# Supplementary Note: Nanobody Replacements at an Arginine-Rich Face of an Fe2OG Dioxygenase Domain

One arginine, set between a histidine and an aspartate in the target's chain, gives this site its character: it offers a binder positive charge, a long side chain to lie against and a backbone to pair with. It belongs to an Fe2OG dioxygenase domain-containing protein from Pseudomonadota. Enzymes of this family typically hold iron through a His-X-Asp motif. The binder is a nanobody of 120 residues. Every structure here is a computed model, and every statement about binding rests on such models, not on measurement.

Target sequence: MADALRRVGDGGATSLALLPADALAPLLAEARALPYRPAKPVVGQGDAAVHQDFDLTTEIPPGGALMALSWALNELIGAALADMRSPPLPGGFEINDYIVQRYRAGCAGMSPHRDHIRYTGLVAIVMLGGAGRFLVCDDRAGANEREIPTRPGDLLLMRAPGFQGRGDRPFHAVRDITADRYIIGLRHDARPERWTA

Starting nanobody: EVQLVESGGGLVQPGGSLRLSCAASGFTIRRRAMAWFRQAPGKEREFVAESLNSRIPLYGASVVGRFTMSRDDSKNTVYLQMNSLRAEDTAVYYCAAEEEDSEVNAYDYWGQGTLVTVSS

In silico complex, binder last:
């Protein structure tokens, strides 16, 4: 974990093996049963628009396997940050926002974009099943595109605003979906109304 | 109808300062991501600054430490204070706003722009 956090500092995004195959079955089963809706196909205008061809849900069972994974990952990240001499997030990190995405095989995926500015510190993505390419790039046109390898059970980490005191975050895209791709996105939503009920 | 109107552009010498304003109408800027972009002649549009609220501004690498974005939600206006201006800051500056809360960084509304020229 600490080595992966250093690689995020250097390159903006990285991946690592997180889960063995036997841990994936209950997670993928839960993900397949969720109440998906289609994403809005176009967000924004002109050359700043983001094209989206996937389904999503934020309705995650509070006592299920996906929520248990999120708590375990938050503890793992927190422990790694606490052991680092110069942690990239000296105030720690809290996962408080959860999204599951389903990319159907043959869909167009997602055009080059940055995540919303409200997601701060770190973005974590766990690959639950399927196949597709996760790509980082320098801009909305996809300049200098490179793939971050992601297989079922991998964790992808991305820089978000505040990581190492920086404001920048990588552009990224999802393409070449050859089998129904399920991921869970785990984030910190920094909006004040998210901190209290 | 949503409108964003930039003002405060002009001619300034290197090392000088300008303050840009963007007045929004047809919606409230409260709880929305707002941004400044710029486009120099013959170049692609460049991110300058964005803010979700008064506590969370982010800046492009070329302007960090020199530019400050601020918001006045009561006046439905965002500002860009530009200090230590350089010739390479010459551009049309655009205000932008998101239409709805989304998972991605995208801007649905754009102003007409205000020209900033940094020249001796």

Residues are numbered sequentially along each chain, so nanobody positions do not follow an antibody scheme. The distinctive arginine is target Arg114. Around it lie Arg118, Arg140, Arg169, Arg187 and Arg191, with a greasy patch at Ile117 and a smaller one at Val43 and Val50. The starting nanobody meets them mainly with CDR2 and a long, acidic CDR3. It is the first incumbent, the design against which each mutant is compared.

## 1. N105D

Asn105, in CDR3, lies against target Arg114, pairs with it backbone to backbone, and reaches Arg114 and Arg140 through side-chain hydrogen bonds. The replacement is aspartate, close in size but negatively charged. Predicted binding is about unchanged, and the incumbent stays. Asp105 keeps the backbone pairing and forms salt bridges with Arg114, Arg140 and Arg169. Elsewhere, Tyr107 loses its backbone pairing with target Gln45, which may offset the added charge attraction.

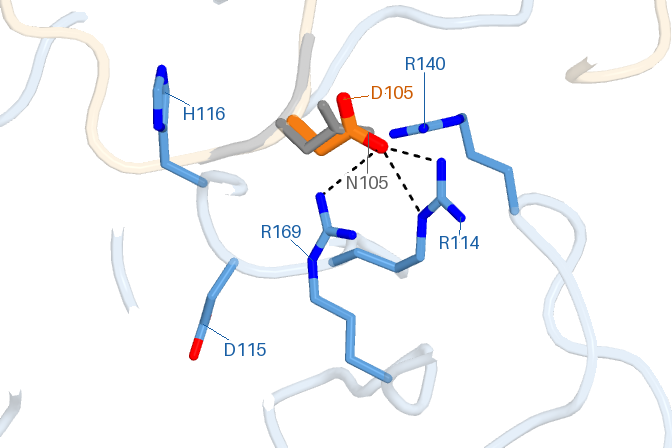
Close-up of N105D, with the old side chain in gray, the new one in orange, and target residues Arg114, Arg140 and Arg169 among those in blue. Dashes in these pictures mark polar contacts in a single prediction; the description keeps to bonds found in a majority of the models.

## 2. D101H/D108Y

Both replacements are in CDR3. Asp101 forms salt bridges with target Arg118 and Arg191. Asp108 touches Gly44 and hydrogen-bonds to its backbone, while its own backbone bonds to Gln45. Predicted binding is weaker, so the incumbent stays. The mutant has no reliably placed interface, and the two effects cannot be separated. One possible cause is the bulk of tyrosine where a small acid sat beside Gly44.

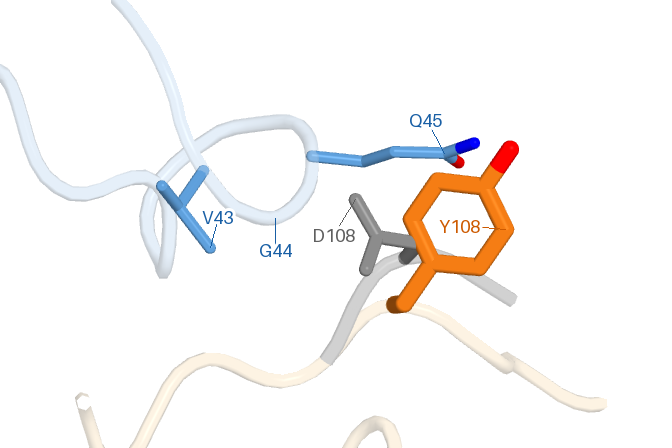
Close-up of D108Y beside target residues Val43, Gly44 and Gln45.

## 3. S51Q/L52R

These neighbors sit in CDR2. Ser51 only grazes target Ile117, whereas Leu52 rests against His116, Arg118 and Arg191. With glutamine and arginine in their places, predicted binding is far weaker, and the incumbent stays. The model settles on no dependable contacts for either new residue. Arg52 would bring positive charge toward Arg118 and Arg191, a likely source of repulsion, though the pair was tried only together.

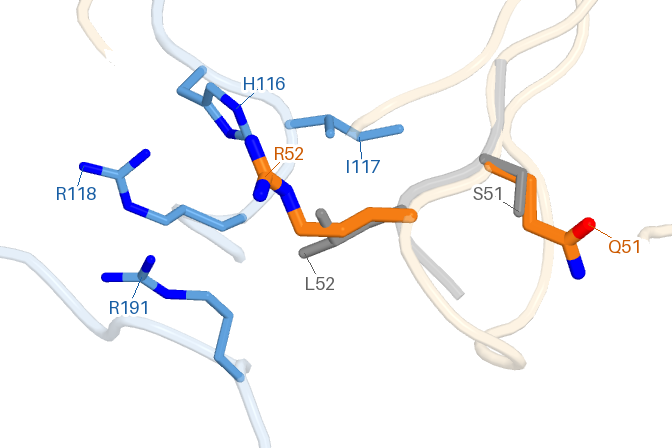
Close-up of S51Q/L52R, laid onto the incumbent's pose, near target residues His116, Ile117, Arg118 and Arg191.

## 4. P57K/E100L

Pro57, in CDR2, has no steady contact with the target; Glu100, in CDR3, forms a salt bridge with target Lys40. Lysine replaces the first and leucine the second. Predicted binding is stronger, and this mutant becomes the incumbent, carrying Lys57 and Leu100 forward. Yet Lys57 merely brushes Ile117, and Leu100 has no lasting contact. Nearby Ile56 now lies against Ile117. These contacts do not readily explain a gain that comes with the loss of a salt bridge.

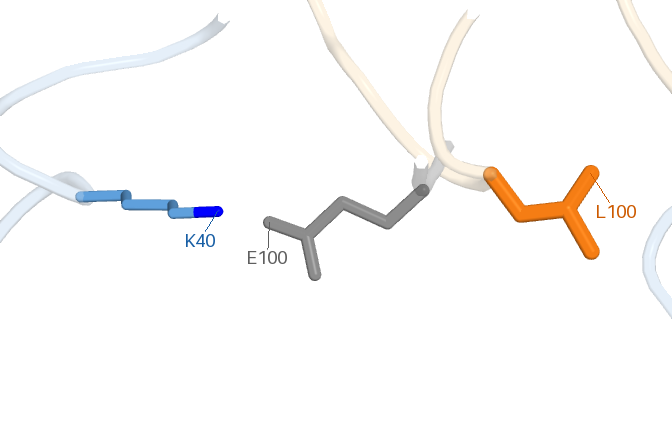
Close-up of E100L near target residue Lys40.

## 5. L58I/N105Y

Leu58, in CDR2, sits against target Gly167. Asn105 still pairs with the Arg114 backbone, hydrogen-bonds to that arginine through its side chain, and reaches Arg140 through its own backbone. The replacements are isoleucine and tyrosine. Predicted binding is far weaker; the incumbent stays. No trustworthy arrangement emerges for the mutant. Tyrosine is much larger than asparagine and may not fit so close to Arg114, but the isoleucine cannot be excluded as a contributor.

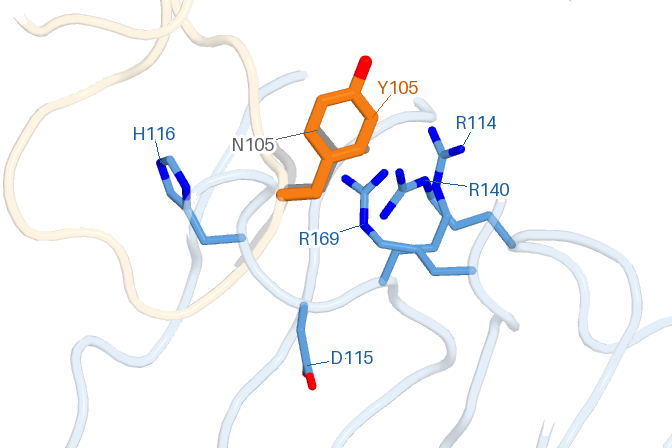
Close-up of N105Y near target residues Arg114, His116, Arg140 and Arg169.

## 6. R31L/D101N

Arg31, in CDR1, lies against target Trp195, while Asp101 has no steady contact in this incumbent. Leucine and asparagine take their places. Predicted binding holds level, and the incumbent stays. Leu31 touches Arg191 and Glu193 only lightly, and Asn101 still finds no partner. Glu50 gains a salt bridge with Arg114, and Asn105 a side-chain hydrogen bond to Arg140. Little contact was at stake at either edited position, which may be why so little changes.

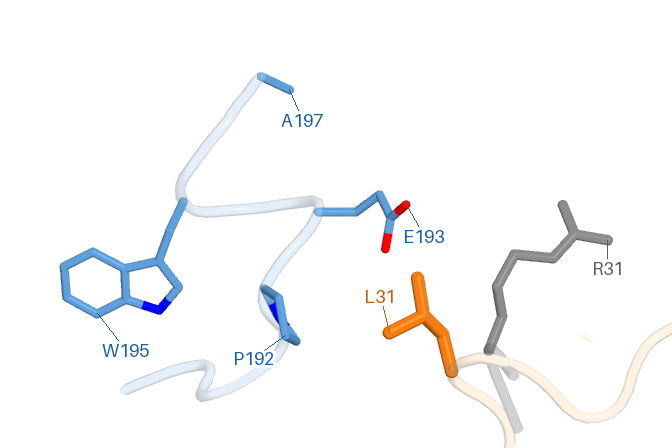
Close-up of R31L near target residues Pro192, Glu193, Trp195 and Ala197.

## 7. E50Y/E103V

Glu50, in CDR2, touches target Ile117 and forms a salt bridge with Arg169. Glu103, in CDR3, bridges to Arg118 and Arg187, hydrogen-bonds to Tyr119, rests on Ile99, and pairs with His116 backbone to backbone. Tyrosine and valine replace them. Predicted binding is far weaker, and the incumbent stays. The mutant's contacts cannot be assigned with confidence. Two negative charges disappear from among the target's arginines, probably a heavy cost, though its division between the positions is unknown.

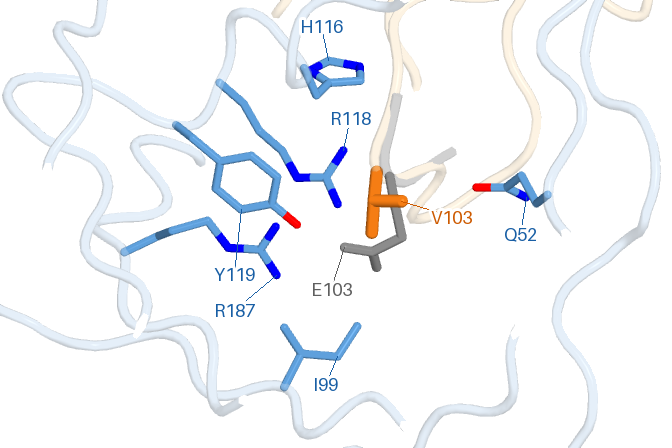
Close-up of E103V near target residues Ile99, His116, Arg118, Tyr119 and Arg187.

## 8. I56P

Ile56, in CDR2, covers target Ile117 and Thr120 with its branched greasy side chain. Proline replaces it alone. Predicted binding is far weaker, so the incumbent stays. Pro56 keeps only a light touch on Ile117 and loses Thr120, even as Asn105 gains a side-chain hydrogen bond to Arg140. The smaller side chain probably covers the greasy patch poorly, although the lost contacts alone look modest for so large a drop.

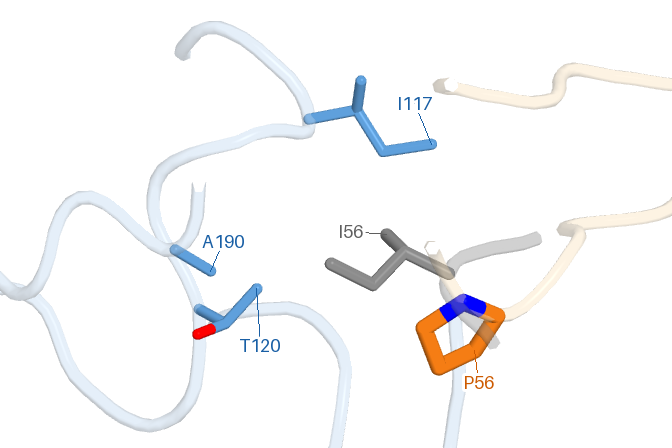
Close-up of I56P near target residues Ile117, Thr120 and Ala190.

## 9. V104A/N105D

Val104, in CDR3, nestles against target Val43, Val50 and His113. Its neighbor Asn105 holds Arg114 through backbone pairing and a side-chain hydrogen bond. Alanine replaces the valine and aspartate the asparagine. Predicted binding is stronger, and the mutant becomes the incumbent with both replacements. Ala104 gives up Val43 but keeps Val50 and His113. Asp105 bridges to Arg114, Arg140 and Arg169, while Glu50 gains a bridge to Arg114 and Trp110 settles on Ala48. The added charge pairing plausibly helps, but N105D alone left the starting design level, so the credit stays shared.

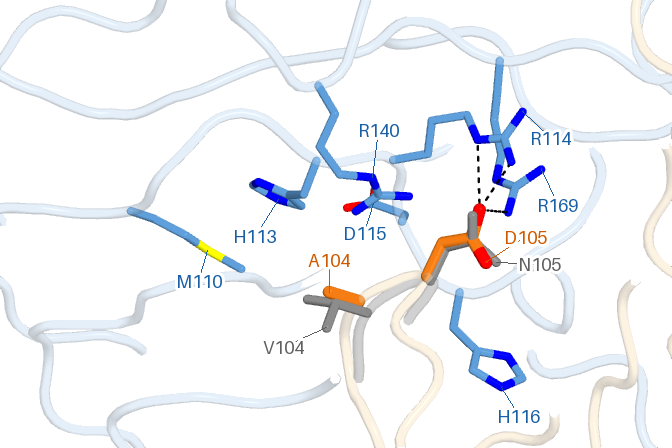
Close-up of V104A/N105D near target residues His113, Arg114, Arg140 and Arg169.

## 10. L58R

Leu58 rests against target Gly167 and Asp168. Here it alone becomes arginine. Predicted binding is weaker, and the incumbent stays. Arg58 in fact reaches more of the surface: it touches Ile117, Pro161 and Gly167, and its side chain hydrogen-bonds to the Gly167 backbone. Trp110, however, loses Ala48. A positive charge in a neighborhood that already holds Arg114 and Arg169 may cost more than the extra contacts return.

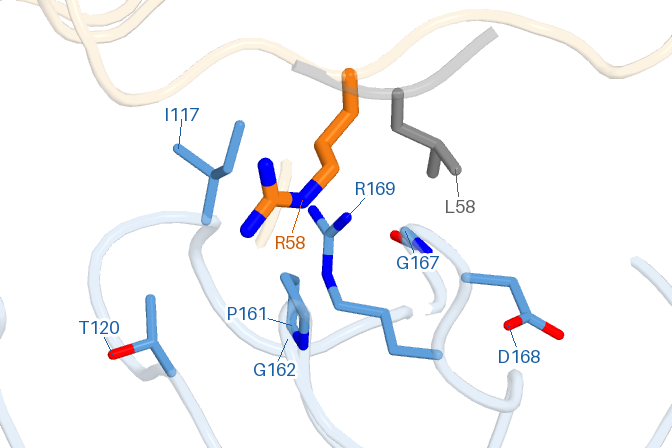
Close-up of L58R near target residues Ile117, Pro161, Gly167, Asp168 and Arg169.

## 11. E50R/I56L

Glu50 now forms salt bridges with both Arg114 and Arg169 and touches target Ile117, which Ile56 also covers. The replacements are arginine and leucine. Predicted binding is far weaker, and the incumbent stays. Neither new side chain has a dependable placement. Reversing the charge at position 50 would turn attraction to two arginines into repulsion, the likelier cause, since leucine remains greasy like isoleucine; the pair does not prove it.

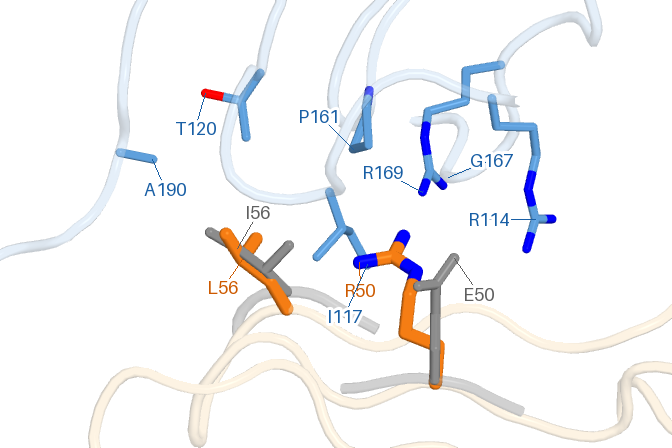
Close-up of E50R/I56L, laid onto the incumbent's pose, near target residues Arg114, Ile117, Thr120 and Arg169.

## 12. L52Q/D105G

Leu52 lies on target Arg118 and Arg191. Asp105 pairs with the Arg114 backbone and bridges to Arg114, Arg140 and Arg169. Glutamine replaces the leucine, and glycine the aspartate. Predicted binding is far weaker; the incumbent stays. The mutant's interface is too uncertain to read. Glycine has no side chain with which to answer the three arginines, a plausible large loss, but glutamine's share remains open.

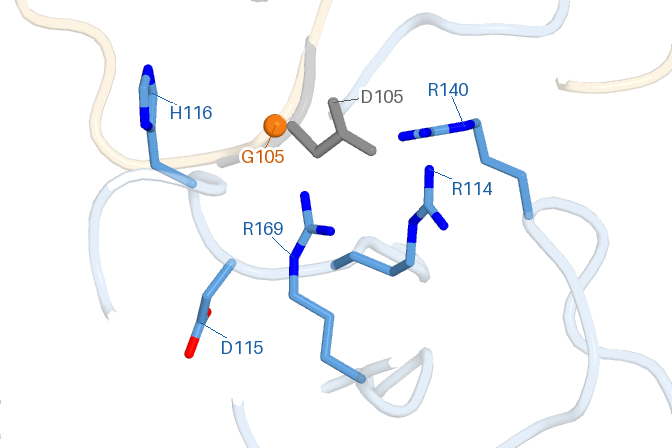
Close-up of D105G near target residues Arg114, His116, Arg140 and Arg169.

## 13. R31N/D101G

Arg31 now lies along target Glu193 and forms a salt bridge with it, while Asp101 just grazes Arg118 and Arg191. Asparagine and glycine replace them. Predicted binding is stronger, and the mutant becomes the incumbent, with Asn31 and Gly101 carried forward. Asn31 sits against Pro192 and hydrogen-bonds to Glu193; Gly101 has no steady contact. A salt bridge gives way to a hydrogen bond, so the visible contacts do not account for the gain.

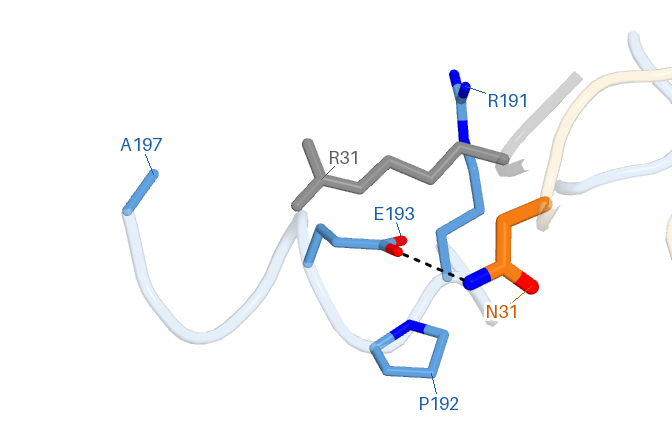
Close-up of R31N near target residues Arg191, Pro192 and Glu193.

## 14. N31R/E50Y

Asn31 touches target Pro192 and hydrogen-bonds to Glu193. Glu50 holds Arg114 and Arg169 by salt bridges and rests on Ile117. This mutant restores arginine at 31 and places tyrosine at 50. Predicted binding is far weaker, so the incumbent stays. No firm contacts can be described. Earlier incumbents carried Arg31, so suspicion falls more on Tyr50, which cannot supply the negative charge that two arginines met before.

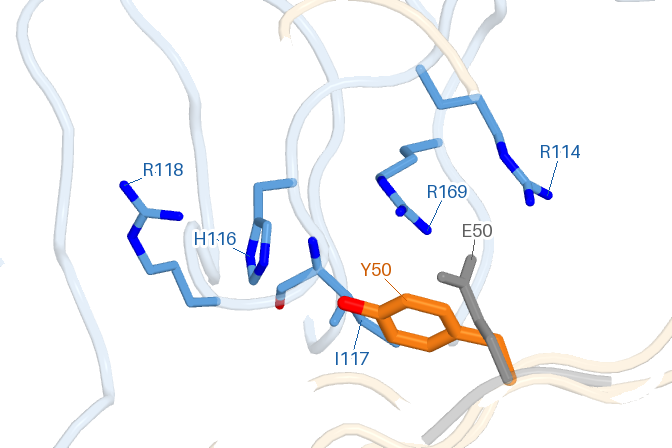
Close-up of E50Y, laid onto the incumbent's pose, near target residues Arg114, Ile117 and Arg169.

## 15. L58D

Leu58 again sits against target Gly167 and Asp168. Aspartate replaces it, the only change. Predicted binding is stronger, and the mutant becomes the incumbent. Asp58 keeps both neighbors and adds salt bridges with Arg114 and Arg169; Trp110 also comes to rest on Gln45. Attraction to the two arginines probably outweighs the nearby negative charge of Asp168.

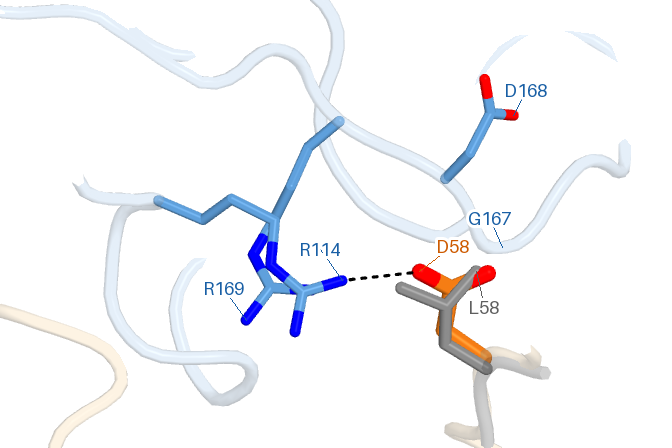
Close-up of L58D near target residues Arg114, Gly167, Asp168 and Arg169.

## The best design

The L58D mutant is the overall best, with predicted binding far stronger than the starting nanobody's. It carries R31N, P57K, L58D, E100L, D101G, V104A and N105D.

Final nanobody: EVQLVESGGGLVQPGGSLRLSCAASGFTIRNRAMAWFRQAPGKEREFVAESLNSRIKDYGASVVGRFTMSRDDSKNTVYLQMNSLRAEDTAVYYCAAEELGSEADAYDYWGQGTLVTVSS

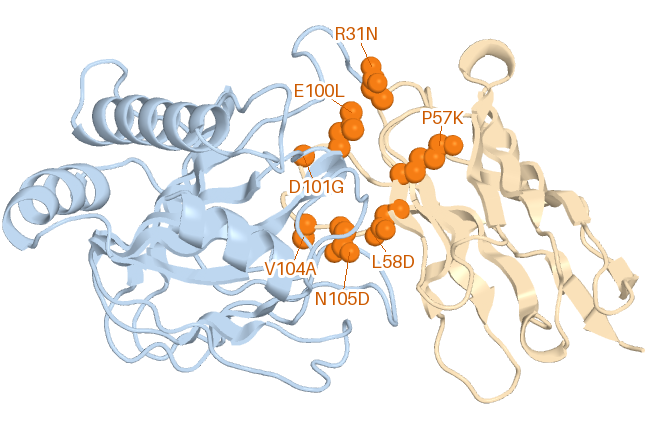
The whole final complex, with the target in pale blue, the nanobody in pale orange, and the side chains that differ from the start as orange spheres.

## What this target wants from a binder

The predictions favor negative charge facing the arginines. Asp58 has the clearest support: aspartate gains there and arginine loses, each tried alone. Glutamate at 50 and 103 and aspartate at 105 fit the same pattern. Replacing either glutamate accompanies a large predicted loss, but always within a pair. At 105, aspartate is level alone and part of a gain with Ala104, while tyrosine and glycine appear only in much weaker pairs.

Greasy contact matters beside that charge. Isoleucine at 56 is favored over proline over Ile117, and leucine at 52 looks worth keeping against Arg118 and Arg191, though its replacements were never tested alone. At 104, small alanine is acceptable alongside Asp105.

Positions 31 and 101 tolerate more change, and Asn31 with Gly101 is the favored pair. The benefit of Lys57 with Leu100 remains unexplained. What the predictions advise against is added positive charge near Arg114 and Arg169 and, more tentatively, bulk at 105 or 108.